Target, a pyridoxamine 5'-phosphate oxidase family protein from Eubacteriales: MYLLLNTSYKDNMELNYNVAMEEIFNQLGSKKIMVLATSFEDRVTARNMSCIMMNQKVYFQTDRNFLKSLQMIENPNVALCVDNIQMEGVAKIIGNADDAPEFCELYKKSFRASYDAYTHLINQIIIEVEPTFITLWKYADGHMPFRDFVDCKQNKAYREMYDISK

Starting design, an 84-residue minibinder: MLSNEALEEFAFLSTELMDENEYFPGIKEFAKEASSTFEEVRELDDKEEIKAKFKGYAEVARKNLGPEAEAEAKERLNRILASM

The binder lays its first two helices across the target. One side of the site holds target Asn65, Phe66, Leu67 and Lys68, and the other holds a helix bearing Ala113, Ser114, Ala117 and Tyr118, followed by Leu121 in a loop.

All structures and changes in binding described here are predictions, not measurements. Each round mutates the working design, the best binder so far, and is judged against it.

## Round 1: positions 11 and 19

Q: In helix 1, Ala11 rests on target Phe66, and Asp19 grazes target Ser50 and Ser114. What do A11V and D19Q do?

A: They bring a large predicted loss, with no reliable placement on the target. Branched valine may sit poorly in the helix, or Asp19's charge may matter; the pair cannot be separated.

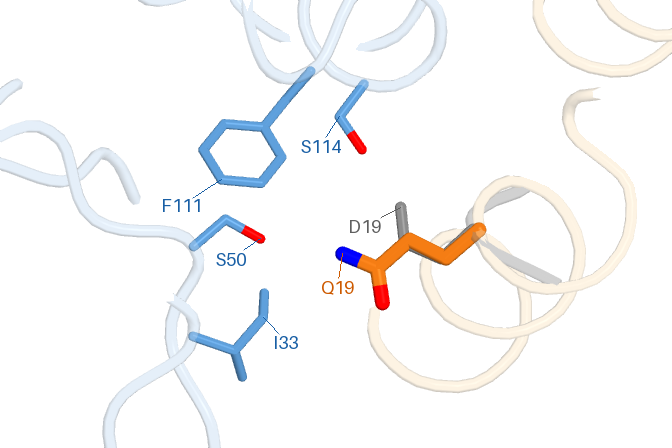
D19Q, overlaid on the earlier pose near target Ser50, Phe111 and Ser114, with the old side chain gray, the new one orange and target residues blue. Throughout, dashed lines are the polar contacts of just the one model drawn; the text goes by what most predictions agree on, which may be fewer bonds.

## Round 2: positions 4 and 31

Q: Asn4 in helix 1 touches target Asn65, while Ala31 in helix 2 brushes target Ala113 and Ala117. How do N4Q and A31M fare?

A: They are expected to hurt badly, and the binding pose becomes uncertain. Both lengthen a side chain, and methionine may not fit so near the target helix.

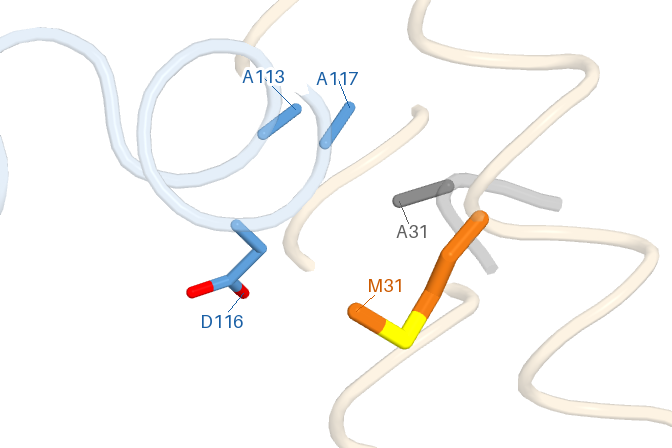
A31M beside target Ala113, Asp116 and Ala117.

## Round 3: positions 8 and 42

Q: Glu8 lies against target Phe66, hydrogen-bonds to the Leu67 backbone and pairs with Lys68. Binder Arg42 forms a salt bridge with target Asp63. What follows from E8V and R42Q?

A: The predicted loss is large, with no trustworthy pose. Neither replacement is charged, so giving up the salt bridges is a likely cause.

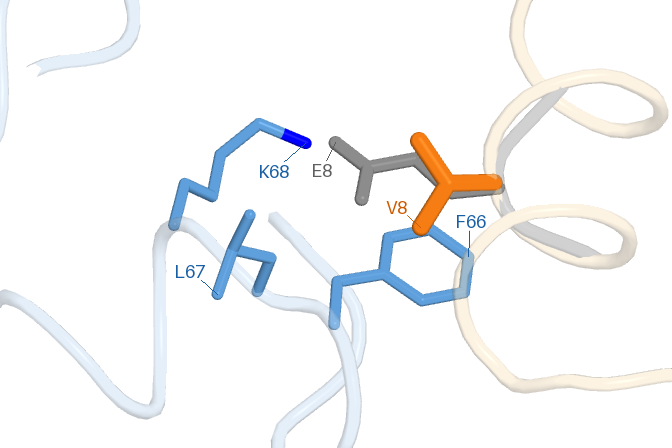
E8V, overlaid on the earlier pose near target Phe66, Leu67 and Lys68.

## Round 4: positions 7, 14, 35 and 39

Q: Leu7 and Ser14 skim target Phe66 and Tyr118, respectively. In helix 2, Ser35 touches target Ala117 and hydrogen-bonds to its backbone, while Glu39 leans on target Leu121. What about L7I, S14V, S35I and E39S?

A: Together they are expected to hurt greatly, leaving no clear binding position. Isoleucine lacks Ser35's hydrogen-bonding hydroxyl, though any of the four could be responsible.

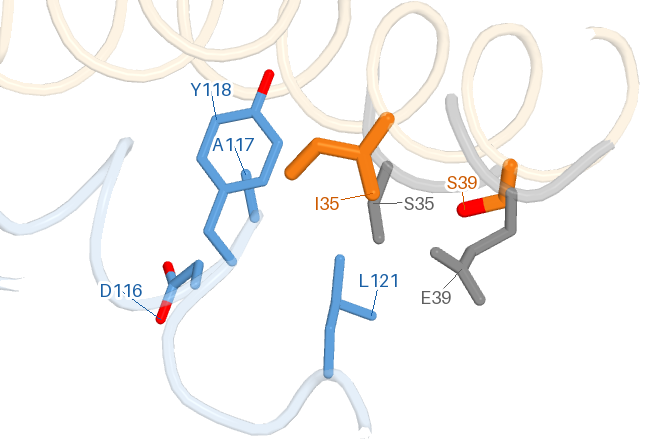
S35I and E39S, overlaid on the earlier pose near target Ala117, Tyr118 and Leu121.

## Round 5: positions 7, 8, 31 and 38

Q: Leu7 and Glu8 face the target's Phe66 side, Ala31 lies near target Ala113, and Phe38 nestles against target Phe66, Tyr118 and Leu121. What do L7R, E8D, A31T and F38L bring?

A: A large loss is predicted, again without a dependable pose. Aspartate may fall short of Glu8's partners, and leucine may underfill the aromatic ring's space.

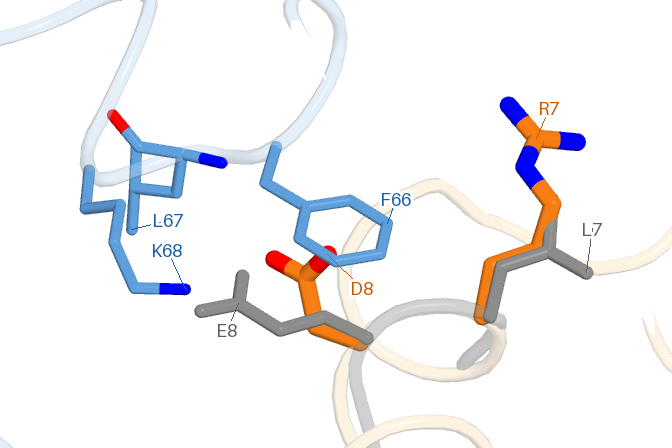
E8D and L7R, overlaid on the earlier pose near target Phe66, Leu67 and Lys68.

## Round 6: positions 11 and 67

Q: Ala11 touches target Phe66, and Pro67 in helix 4 has no lasting target contact. What happens with A11Q and P67K?

A: The result is a predicted gain, and both enter the working design. Gln11 reaches target Tyr118 as well as Phe66. Binder Ser14 now presses against and hydrogen-bonds to Tyr118, and binder Phe12 meets target Asn48. Glutamine plausibly fills space by the two rings, although replacing proline could also steady helix 4.

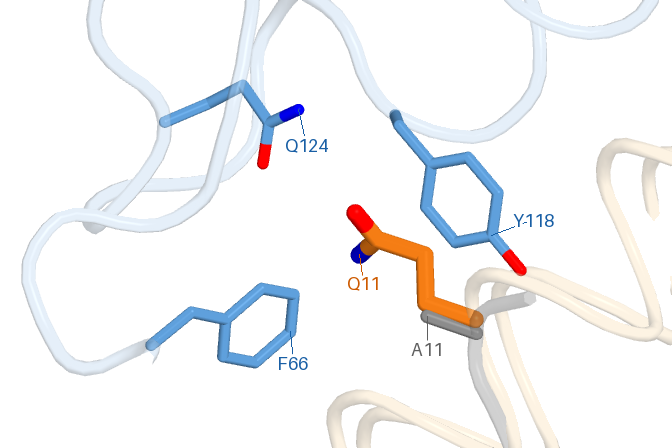
A11Q with target Phe66, Tyr118 and Gln124.

## Round 7: position 15

Q: Thr15 in helix 1 only brushes target Ser50, Ser114 and Tyr118. What does T15S do?

A: It is expected to hurt severely, and the pose is no longer reliable. Such light contacts do not explain this. Serine keeps the hydroxyl but lacks a methyl group, which may support local packing.

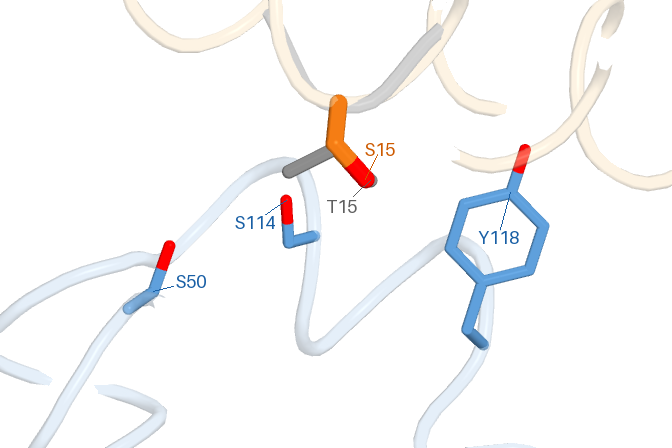
T15S, overlaid on the earlier pose near target Ser50, Ser114 and Tyr118.

## Round 8: positions 15 and 69

Q: Thr15 has those same light contacts, and Ala69 in helix 4 has no steady ones. How does T15S fare alongside A69V?

A: This too is a large predicted loss with an unsettled pose. T15S alone does as much, so little is learned about Val69 except that it offers no rescue.

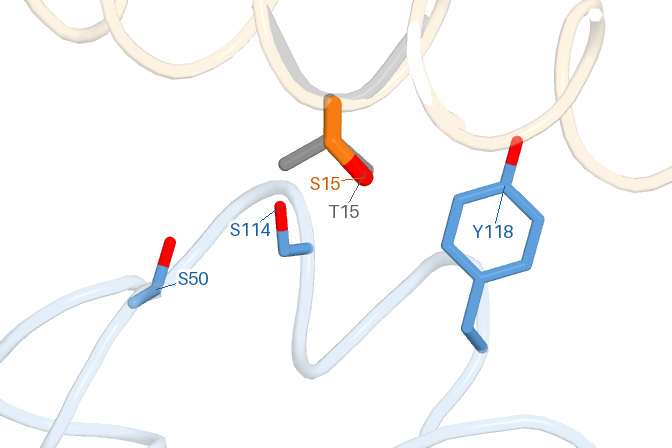
T15S, overlaid on the earlier pose beside target Ser50, Ser114 and Tyr118.

## Round 9: positions 8 and 18

Q: Glu8 touches target Phe66 and pairs with Lys68. Met18 in helix 1 covers target Ala113, Ser114, Ala117 and Tyr118. What comes of E8R and M18E?

A: The pair is expected to hurt badly, and no convincing pose emerges. Either could suffice: arginine would face a like charge, and glutamate would put a charge on a largely nonpolar patch.

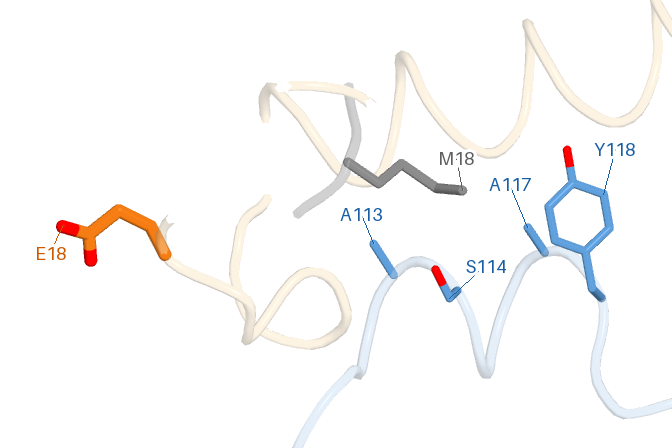
M18E, overlaid on the earlier pose near target Ala113, Ser114, Ala117 and Tyr118.

## Round 10: position 12

Q: Phe12 in helix 1 rests against target Asn48. What is the effect of F12D?

A: It gives a large predicted gain and joins the working design. Asp12 forms a salt bridge with target Lys68. Binder Glu5 now pairs with target Arg43, and both Glu5 and Glu8 touch target Leu67. An acid probably suits this positively charged area better than a ring does, helping helix 1 settle.

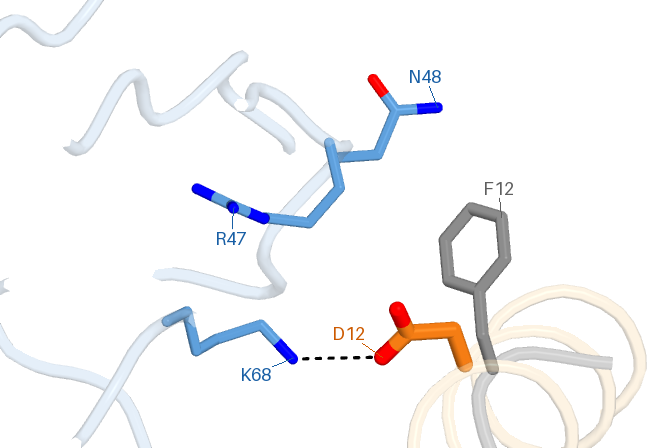
F12D with target Arg47, Asn48 and Lys68.

## Round 11: positions 15 and 18

Q: Thr15 grazes target Ser50, Tyr107, Ser114 and Tyr118, while Met18 spans the target helix from Ala113 to Tyr118. What do T15S and M18L do together?

A: A loss is predicted. Ser15 skims only target Ser114 and Tyr118, and Leu18 keeps only Ala113. Binder Asp12 picks up target Arg47, but Gln11 loses its hydrogen bond to target Gln124, Ala31 leaves target Ala113, and Ala34's backbone releases target Tyr118. Given round 7, T15S is the likelier cause.

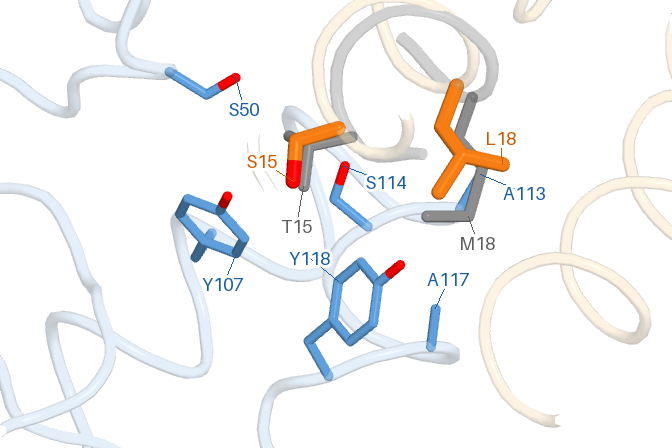
M18L and T15S with target Ser50, Ala113, Ser114 and Tyr118.

## Round 12: positions 10, 11, 22 and 31

Q: Phe10 skims target Tyr118, and Gln11 contacts target Phe66, Tyr118 and Gln124. Glu22, in a binder loop, pairs with target Lys31, while binder Ala31 touches target Ala113. What about F10L, Q11E, E22I and A31Q?

A: The set produces a large predicted loss and no firm pose. Placing a charge by the aromatic rings, removing a salt bridge and crowding position 31 are all possible causes.

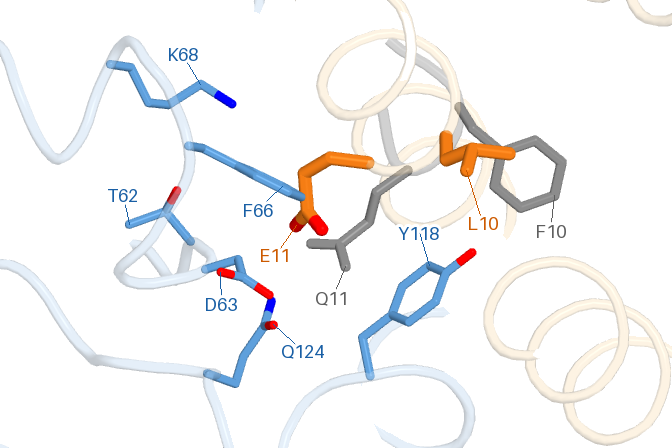
Q11E and F10L, overlaid on the earlier pose near target Asp63, Phe66, Tyr118 and Gln124.

## Round 13: positions 18, 43, 69 and 84

Q: Met18 covers target Ala113, Ser114, Ala117 and Tyr118. Binder Glu43 (helix 2), Ala69 (helix 4) and Met84 (the chain's end) make no steady target contact. How do M18L, E43K, A69V and M84L fare?

A: They are expected to help, and the working design takes all four. Leu18 holds target Ala113, Ser114 and Tyr118, while the other three stay off the interface. Binder Glu8 packs less against target Lys68, and Glu22 loses its salt bridge to target Lys31. The contacts do not explain the gain, but leucine appears acceptable with Thr15 present.

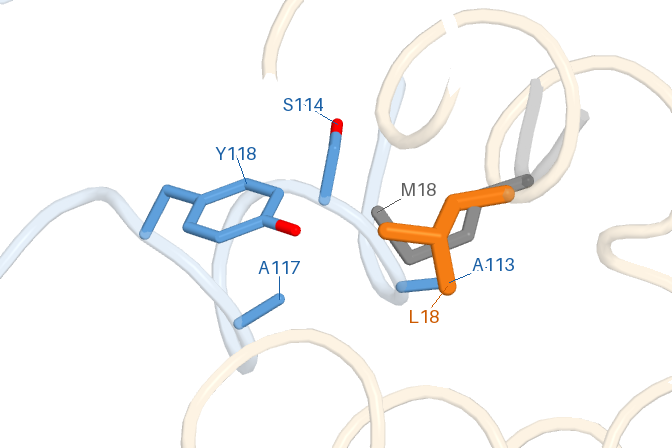
M18L with target Ala113, Ser114, Ala117 and Tyr118.

## Round 14: position 34

Q: Ala34 in helix 2 hydrogen-bonds through its backbone to target Tyr118. What does A34R do?

A: It causes a large predicted loss. Arg34 hydrogen-bonds to target Ser114 and Tyr118 and lies against Ala117 and Tyr118. However, binder Glu5, Ser14 and Leu18 lose their packing against target Leu67, Tyr118 and Ser114, respectively. The bulky side chain seems to make its own contacts by displacing helix 1.

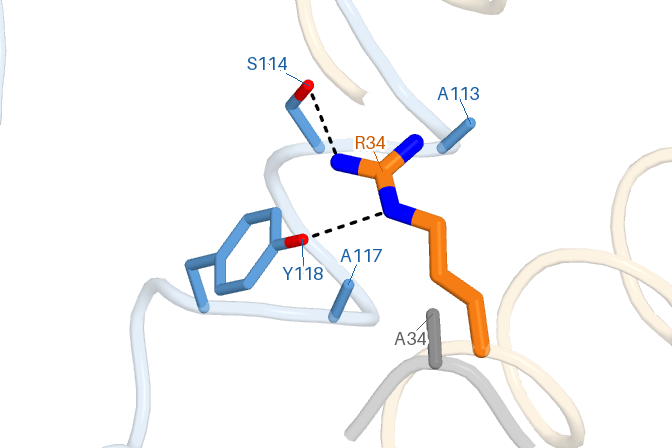
A34R with target Ala113, Ser114, Ala117 and Tyr118.

## Round 15: position 11

Q: Gln11 lies against target Phe66 and Tyr118 and hydrogen-bonds to Gln124. What follows from Q11K?

A: Lysine is expected to hurt greatly. It keeps those partners, but binder Leu18 and the Ala34 backbone lose target Tyr118, and Glu39 loses target Leu121. A longer, charged side chain may disturb the fit around the tyrosine.

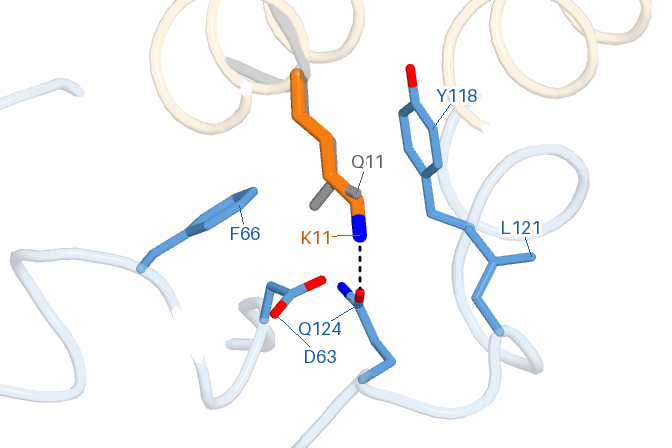
Q11K with target Phe66, Tyr118, Leu121 and Gln124.

## Round 16: positions 7 and 8

Q: Leu7 grazes target Phe66. Glu8 touches target Phe66 and Leu67, hydrogen-bonds to the Leu67 and Lys68 backbone, and pairs with Lys68. What do L7I and E8R bring?

A: The predicted loss is large, and the pose is unreliable. Arginine probably cannot replace an acid that both accepts backbone hydrogen bonds and attracts lysine, though L7I may contribute.

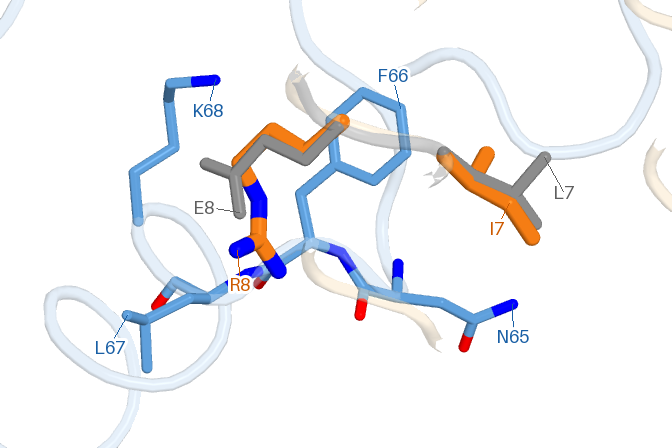
E8R and L7I, overlaid on the earlier pose near target Phe66, Leu67 and Lys68.

## The resulting binder

The best design comes from round 13 and carries A11Q, F12D, M18L, E43K, P67K, A69V and M84L. It shows a large predicted gain over the start, with a confidently modelled interface.

Its sequence: MLSNEALEEFQDLSTELLDENEYFPGIKEFAKEASSTFEEVRKLDDKEEIKAKFKGYAEVARKNLGKEVEAEAKERLNRILASL

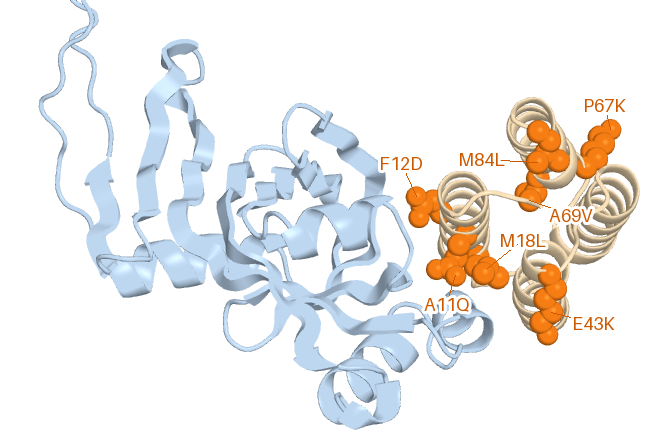
The final complex, with the target pale blue, the binder pale orange and side chains that differ from the start as orange spheres.

## What this target wants

The predictions favor acids along helix 1: Glu5 for target Arg43, and Glu8 and Asp12 for target Lys68. Asp12 has the clearest support, having been introduced alone. Every variant replacing Glu8 is a predicted loss, though each also carries other mutations.

Around target Phe66 and Tyr118, they favor neutral, polar Gln11, the hydroxyl of Ser14 and the ring of Phe38. Against the target helix, they favor nonpolar leucine or methionine at 18 and small side chains at 31, 34 and 35, where serine bonds to the target Ala117 backbone. At the edges, the final model places binder Asn4 on target Asn65, Ile27 on Ala113 and Glu39 on Leu121, while binder Asp19 hydrogen-bonds to target Ser50 and Ser114, and Glu22 to the Arg112 backbone.

The strongest predicted warnings are against serine in place of Thr15, lysine at 11 and arginine at 34, each tested alone. A lightly touching residue can matter, and a new side chain's contacts can come at the expense of its neighbors' fit.